Tuning a minibinder against a glyoxalase-family protein

The target is a glyoxalase/fosfomycin resistance/dioxygenase domain-containing protein from Bacillota.

Target sequence: MLNPQLYLNGDCCKAIELYQKAFNATTDSIMYDPDKEPQKFVIHAEMHILGQRVMFSDYGGNKEHSSDSILELVATFDNETVLREAYQIMKDESTTITPIGPVFFSPCMVQFVDKFGVRWCFMV

Starting minibinder sequence: SYSPHVQYALRELMKYVVMLYKKSGSTKDADLLALVRRYLREFNKGFRVDVTLEEAMAVARRLL

Backbone model:
């Protein structure tokens, strides 16, 4: 089993909130730095997104985003309606790579980099 | 023993704690111990585990 670890350099709380809404996910565990403002700096957190454990830390990463990322998270959805609802939540401040629509192997796909620099492919 | 994911999370915590210790400029073992004890308490609460101070210190010392 492979588990992504995202280093978001201070943006973990915002990313976790976004992904909770977009994927109807819950946070399994979260550890804040007790010596910083309450609930601001995430030392480590874990959530399950579409059944996959994804981990987070603010200790690392940077605020620069690049569409040339060597990593993409491919999220497979049960149906187009759920995909489109998730993308409506995720698309704000995102950079589109492939606009939402049918492709030869899926009735609905979208490819984008979200506001935190995470590259996604959503497909049915 | 603890699951691999708890072990990974503990190591991530100790990497951060060791960084704080080094940044403080201290060379006193007591200062590292105080940091580890403080952060481990929150870790055990958040992950609902009972990692001992001895276990956490062993991880921290390996990272120094």
């Amino acid at each position: 089993m492979l588990n992504p670890q995202l280093y978001l350099n201070g943006d973990c709380c915002k990313a976790i909130e976004l992904y909770q809404k977009a994927f109807n996910a819950t946070t399994d565990s979260i550890m804040y730095d007790p010596d910083k403002e309450p609930q601001k700096f995430v030392i480590h957190a874990e959530m399950h997104i579409l059944g996959q454990r994804v981990m987070f830390s603010d200790y690392g990463g940077n605020k620069e985003h690049s569409s040339d990322s060597i990593l993409e998270l491919v999220a497979t959805f049960d149906n187009e309606t759920v995909l489109r609802e998730a993308y409506q939540i995720m698309k704000d401040e995102s950079t589109t790579i492939t606009p939402i629509g049918p492709v030869f192997f899926s009735p609905c796909m979208v490819q984008f980099v979200d506001k935190f620099g995470v590259r996604w492919c959503f497909m049915v | 023993s603890y699951s691999p994911h708890v072990q990974y999370a503990l190591r991530e915590l100790m990497k951060y704690v060791v960084m704080l210790y080094k940044k403080s400029g201290s060379t006193k073992d007591a200062d590292l111990l105080a940091l580890v004890r403080r952060y481990l308490r929150e870790f055990n609460k958040g992950f609902r585990v009972d990692v001992t101070l001895e276990e956490a210190m062993a991880v921290a010392r390996r990272l120094l």

All structures and binding effects here are computed rather than measured, and they may be mistaken.

Problem: Phe47, in the binder's second helix, rests against the target's strand residues Ser29 and His44. What does the larger ring of p.Phe47Trp do?

Solution: Predicted stability is about the same, so Phe47 stays. The variant cannot be placed reliably on the target, but the tie suggests that another large aromatic side chain is tolerated.

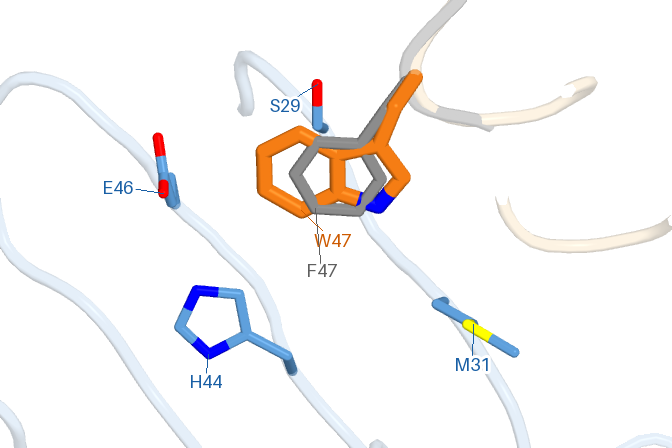
The p.Phe47Trp site, with the old side chain in gray, the new one in orange, and target Ser29, Met31, His44 and Glu46 in blue. Dashes in these pictures mark polar contacts in a single prediction; the text goes by what most predictions agree on, which may be fewer bonds.

Problem: What if p.Phe47Gln puts a polar amide in place of the ring touching target Ser29 and His44?

Solution: This substitution is predicted to destabilize the complex and is dropped. Glutamine's position is uncertain, but it probably cannot supply the broad, nonpolar face of phenylalanine.

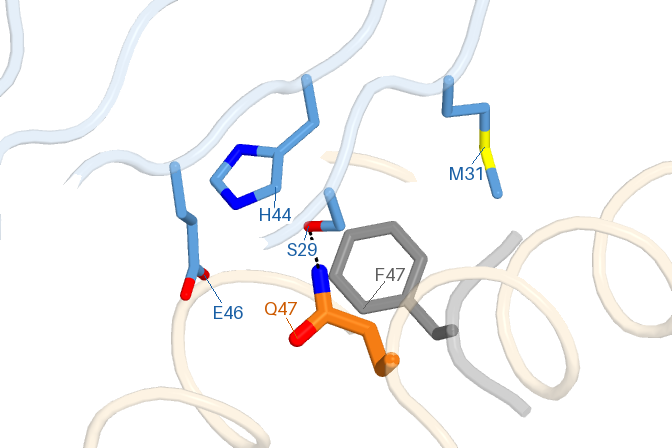
The p.Phe47Gln site with target Ser29, Met31, His44 and Glu46.

Problem: Glu12, in the binder's first helix, forms a hydrogen bond with Tyr7 on a target strand. How does p.Glu12Phe fare?

Solution: The complex is predicted to be destabilized, and Glu12 remains. There is no dependable model of the new contacts. Phenylalanine has no oxygen to accept a hydrogen bond from tyrosine, which may explain the cost.

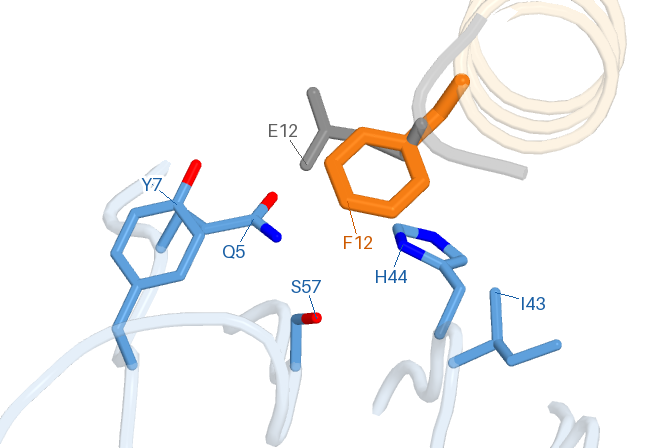
The p.Glu12Phe site with target Gln5, Tyr7, Ile43, His44 and Ser57.

Problem: Arg38, in the binder's second helix, makes a salt bridge with Asp35 in a target loop. What happens when p.Arg38Asp reverses its charge?

Solution: The reversal is predicted to destabilize the complex, so arginine is retained. Although the variant's geometry is uncertain, an attraction between opposite charges has probably become a repulsion between carboxylates.

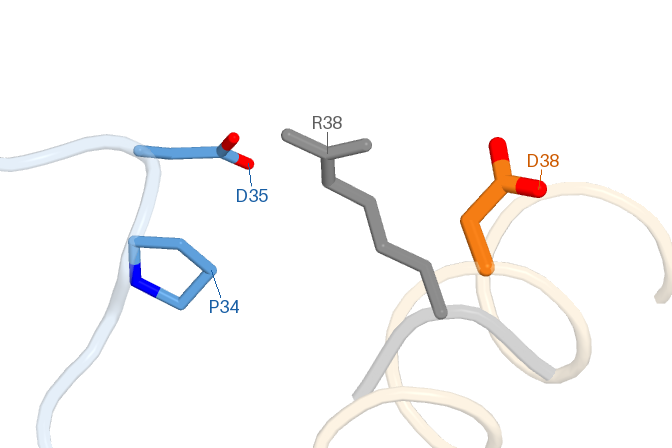
The p.Arg38Asp site with target Pro34 and Asp35.

Problem: Binder Phe47 meets target Ser29 and His44 with a rigid ring. How does the flexible, hydrophobic chain of p.Phe47Met compare?

Solution: Methionine is predicted to destabilize the complex and is not kept. Its contacts cannot be assigned with confidence, but the outcome suggests that a flat aromatic shape matters here alongside hydrophobicity.

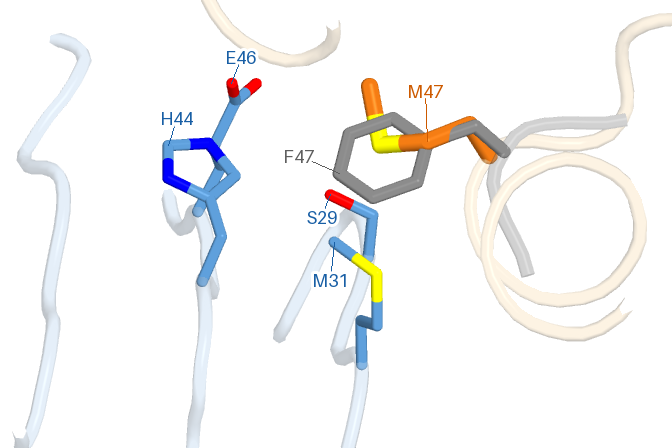
The p.Phe47Met site with target Ser29, Met31, His44 and Glu46.

Problem: Leu13, in the binder's first helix, lies against the target's hydrophobic strand residues Met31 and Ile43. What comes of shortening it with p.Leu13Val?

Solution: The substitution is predicted to stabilize the complex greatly, giving a new best design so far. Val13 touches the same partners. Elsewhere, binder Phe47 now reaches target Glu46, and binder Arg48 forms a hydrogen bond with the backbone of target Asp28. The smaller side chain may let the second helix settle closer while keeping the hydrophobic patch covered.

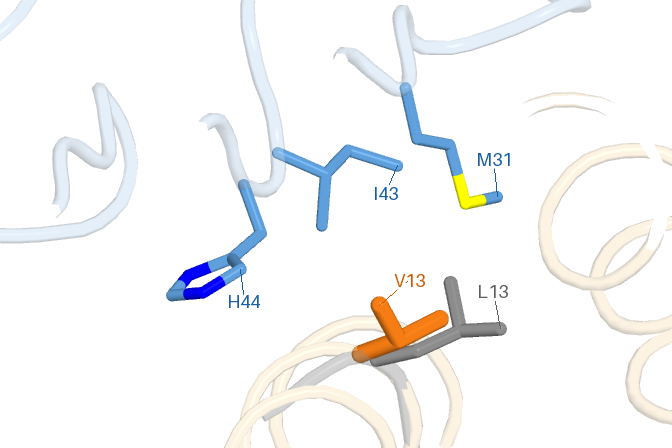
The p.Leu13Val site with target Met31, Ile43 and His44.

Problem: With Val13 in place, binder Phe47 contacts target Ser29, His44 and Glu46. What does the added hydroxyl of p.Phe47Tyr do?

Solution: It is predicted to destabilize the complex, so phenylalanine stays. Tyr47 keeps those contacts and adds a hydrogen bond to target Glu46, but binder Tyr39 stops packing against target Asp35, and binder Arg48 loses its bond to target Asp28. The new bond may not repay those shifts and the cost of taking polar groups out of water.

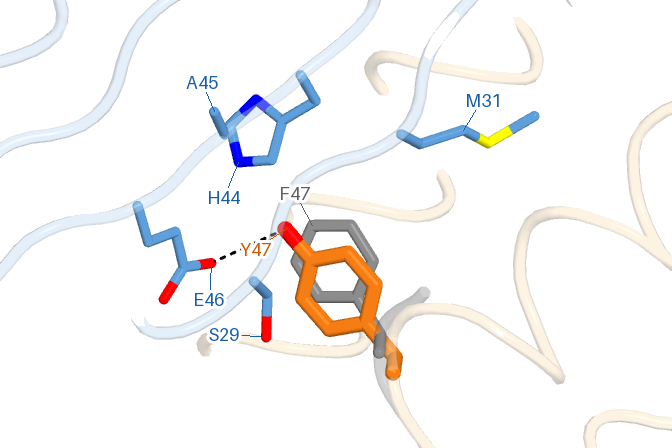
The p.Phe47Tyr site with target Ser29, Met31, His44 and Glu46.

Problem: Binder Arg38 pairs with target Asp35. What if p.Arg38Lys supplies the positive charge through an amine?

Solution: Predicted stability hardly moves, and Arg38 is retained. Lysine preserves the salt bridge, though binder Tyr39 no longer packs against target Asp35. Taken with the aspartate trial, this suggests that the charge matters more than the group carrying it.

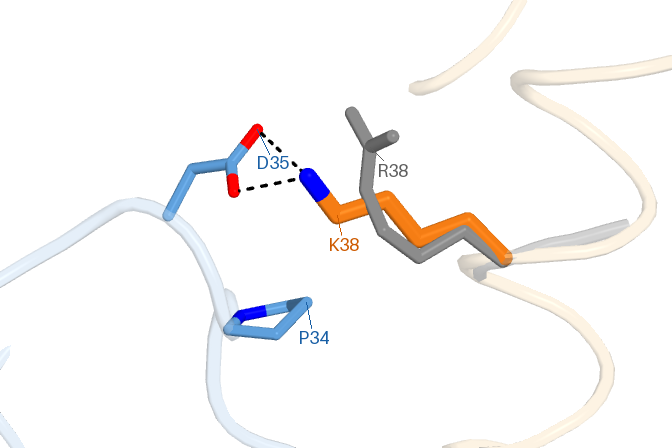
The p.Arg38Lys site with target Pro34 and Asp35.

Problem: Tyr16, in the binder's first helix, sits among target Asp33, Phe41, Ile43 and Tyr59, with a hydrogen bond to Asp33. How does p.Tyr16Trp fare?

Solution: Tryptophan is predicted to destabilize the complex severely and is dropped. No trustworthy arrangement emerges for this variant. The wider ring system probably fits this space poorly, and it lacks the hydroxyl that reaches the aspartate.

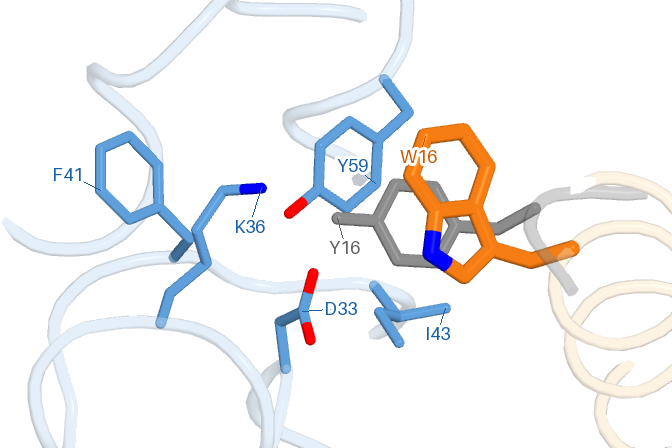
The p.Tyr16Trp site with target Asp33, Lys36, Phe41, Ile43 and Tyr59.

Problem: Lys15, in the binder's first helix, only grazes Tyr59 in a target loop. What follows from p.Lys15Arg?

Solution: Arginine is predicted to stabilize the complex and joins Val13 in the best design so far. Arg15 lies against target Tyr59 and forms a hydrogen bond with its backbone, while binder His5 gains contact with target Glu46. Since the charge is unchanged, the benefit likely comes from arginine's longer reach and flat, hydrogen-bonding guanidinium group.

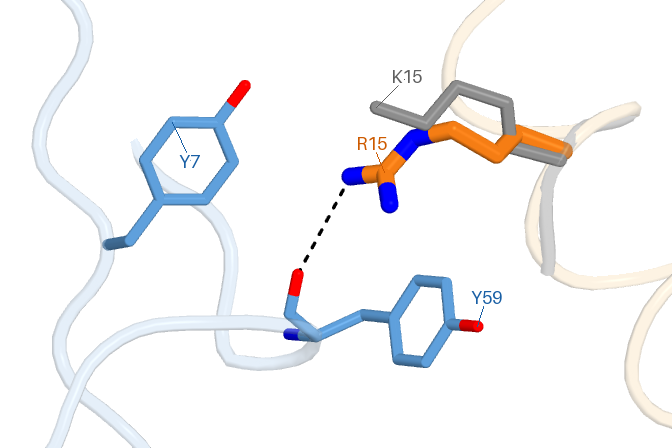
The p.Lys15Arg site with target Tyr7 and Tyr59.

Problem: Phe43, in the binder's second helix, leans on target Met31. What is the effect of p.Phe43Arg?

Solution: The complex is predicted to be strongly destabilized, so Phe43 stays. The new contacts are unclear, but placing a charge against nonpolar methionine would plausibly cost both hydration and hydrophobic packing.

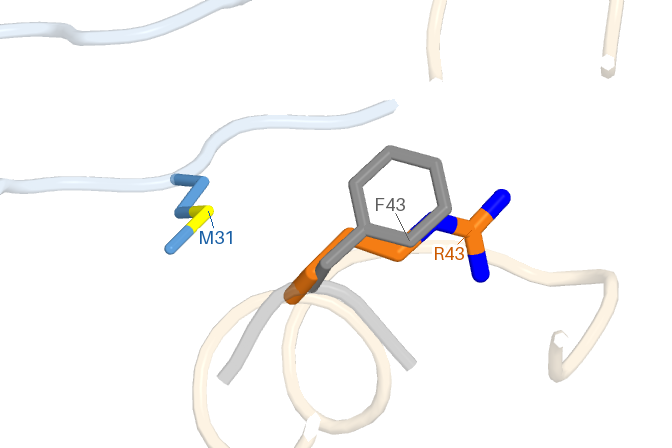
The p.Phe43Arg site with target Met31.

Problem: Binder Phe47 spans target Ser29, His44 and Glu46. How does the smaller, more polar ring of p.Phe47His compare?

Solution: Histidine is predicted to destabilize the complex and is set aside. It only brushes those residues, and the hydrogen bond from binder Arg48 to target Asp28 disappears. Aromatic character alone seems insufficient without a large nonpolar surface.

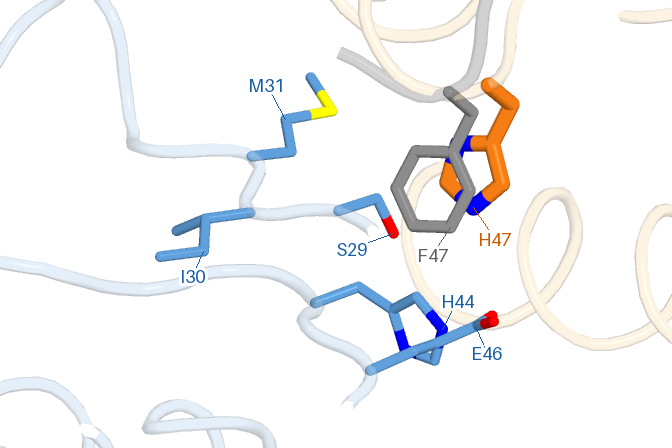
The p.Phe47His site with target Ser29, Met31, His44 and Glu46.

Problem: Gly46, in the binder's second helix, makes only faint contact with target Ser29 and Ile30. What happens when p.Gly46Val gives it a side chain?

Solution: This substitution is predicted to stabilize the complex and is carried forward with Val13 and Arg15. Val46 nestles against target Ser29 and Met31, probably filling space that glycine leaves empty. That apparently outweighs the loss of binder Glu42's contact with target Pro34 and binder Arg48's bond to target Asp28.

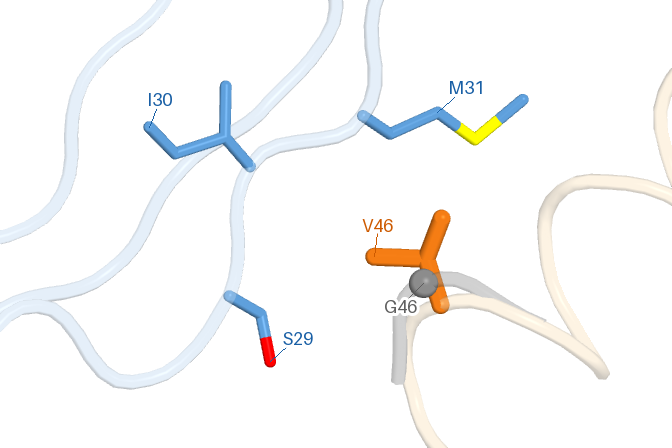
The p.Gly46Val site with target Ser29, Ile30 and Met31.

Problem: Binder Val13 sits on target Met31 and Ile43. What does the long, charged side chain of p.Val13Arg do there?

Solution: It is predicted to destabilize the complex sharply, and valine remains. The variant has no reliable bound structure. A hydrophobic site that favors valine over leucine probably has little room for arginine and little to offer its charge.

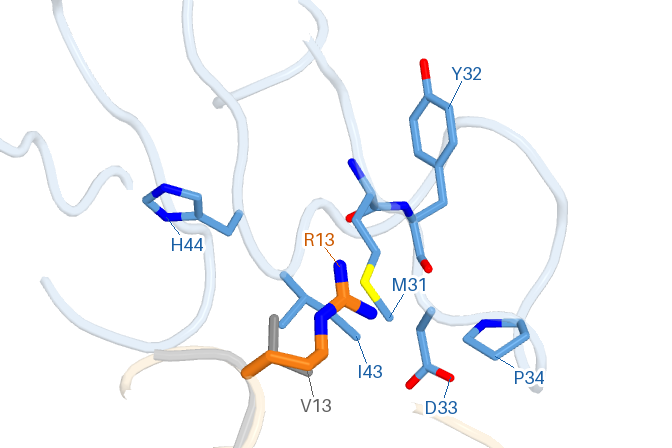
The p.Val13Arg variant laid onto the earlier design's pose, with target Met31, Asp33, Ile43 and His44.

Problem: Gln7, in the binder's first helix, has no consistent contact with the target. Does p.Gln7Arg make a difference?

Solution: Predicted stability is essentially unchanged, so glutamine stays. Arg7 finds no lasting partner either, which probably explains why the added charge matters so little.

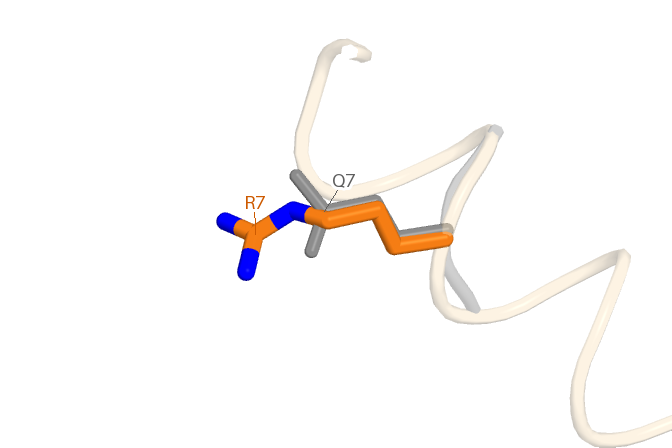
The p.Gln7Arg site, with no target residue near enough to draw.

Problem: Binder Glu12 now rests against target Tyr7 and His44 while keeping its hydrogen bond to Tyr7. How does p.Glu12Trp fare?

Solution: Tryptophan is predicted to destabilize the complex greatly and is not adopted. It contacts target Tyr7, Tyr59 and Gly60 but lacks glutamate's hydrogen bond. The bonds from binder Tyr8 to target Tyr7 and from binder Arg15 to target Tyr59 also vanish, and binder His5 switches its bond from target Glu46 to Arg53. As with phenylalanine, aromatic bulk seems a poor replacement for a polar partner here.

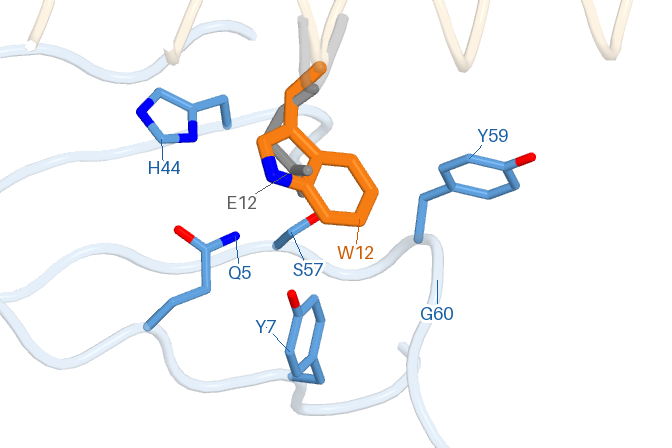
The p.Glu12Trp site with target Tyr7, His44, Tyr59 and Gly60.

Problem: Binder Tyr16 forms a hydrogen bond with target Asp33 and also touches Phe41, Ile43 and Tyr59. What comes of shrinking it with p.Tyr16Val?

Solution: The smaller residue is predicted to destabilize the complex, so Tyr16 stays. Valine reaches only target Ile43 and Tyr59. Binder His5 and Tyr8 lose their hydrogen bonds to target Glu46 and Tyr7, respectively, and binder Arg15 stops packing against target Tyr59, although binder Tyr39 regains packing against target Asp35. With tryptophan also disfavored, the site appears to need tyrosine's particular shape and hydroxyl.

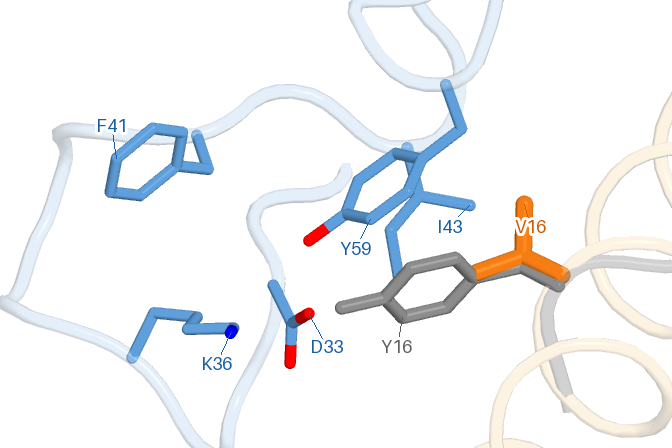
The p.Tyr16Val site with target Asp33, Lys36, Phe41, Ile43 and Tyr59.

Problem: Binder Val46 covers target Ser29 and Met31. What if p.Val46His puts a polar ring there?

Solution: The complex is predicted to be destabilized, and valine is kept. His46 still touches target Met31 and makes a backbone hydrogen bond to Ser29, but the packing against Ser29 is gone, as is the bond from binder His5 to target Glu46. A compact nonpolar side chain may simply fit this strand more closely.

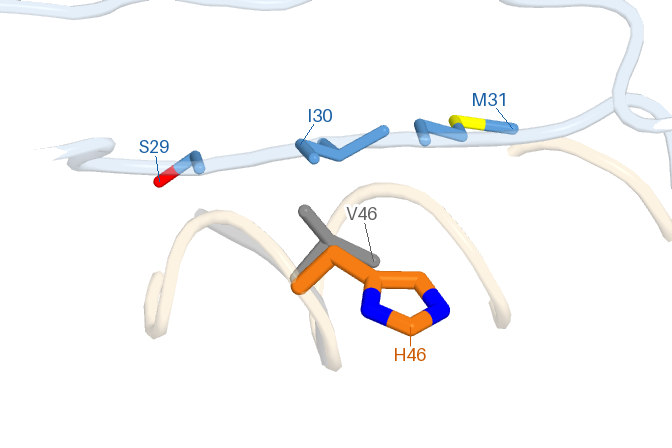
The p.Val46His site with target Ser29, Ile30 and Met31.

The best design overall is p.Leu13Val/p.Lys15Arg/p.Gly46Val. Together, these substitutions are predicted to stabilize the complex greatly relative to the start, and the interface is modelled with confidence.

Final sequence: SYSPHVQYALREVMRYVVMLYKKSGSTKDADLLALVRRYLREFNKVFRVDVTLEEAMAVARRLL

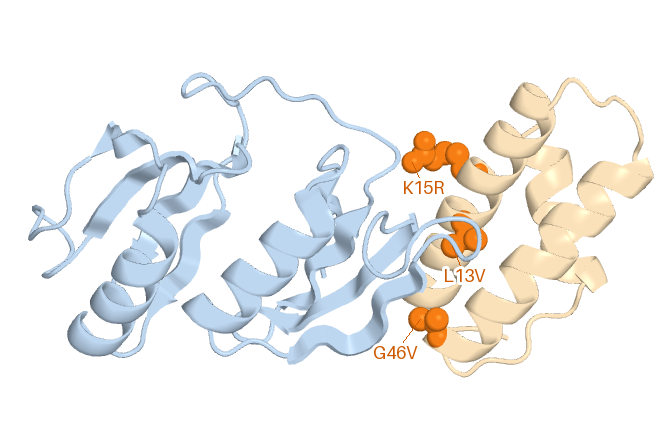
The final complex, with the target in pale blue, the binder in pale orange, and the side chains changed by p.Leu13Val/p.Lys15Arg/p.Gly46Val as orange spheres.

The predictions favor a binder that covers the target's strands with nonpolar side chains of well-matched size. Around target Ser29, Met31 and Ile43, that means compact valines at binder positions 13 and 46 and phenylalanine at 43. Position 47 favors a large, mostly nonpolar ring beside target His44, with phenylalanine and tryptophan about equal in the starting design.

Around that patch, the favored residues have specific polar partners: Glu12 for target Tyr7, Arg15 for the backbone of target Tyr59, Tyr16 for target Asp33, and arginine or lysine at 38 for target Asp35. Binder His5, Tyr8, Ala9, Met19, Tyr39 and Glu42 also line the modelled interface, but no trial tests them.

The predictions argue most strongly against arginine at binder positions 13 and 43 and tryptophan at 12 and 16. They also disfavor a negative charge at 38, phenylalanine at 12, valine at 16, histidine at 46, and glutamine, methionine, histidine or tyrosine at 47. At positions 46 and 47, they favor close nonpolar packing even over variants that form a new hydrogen bond.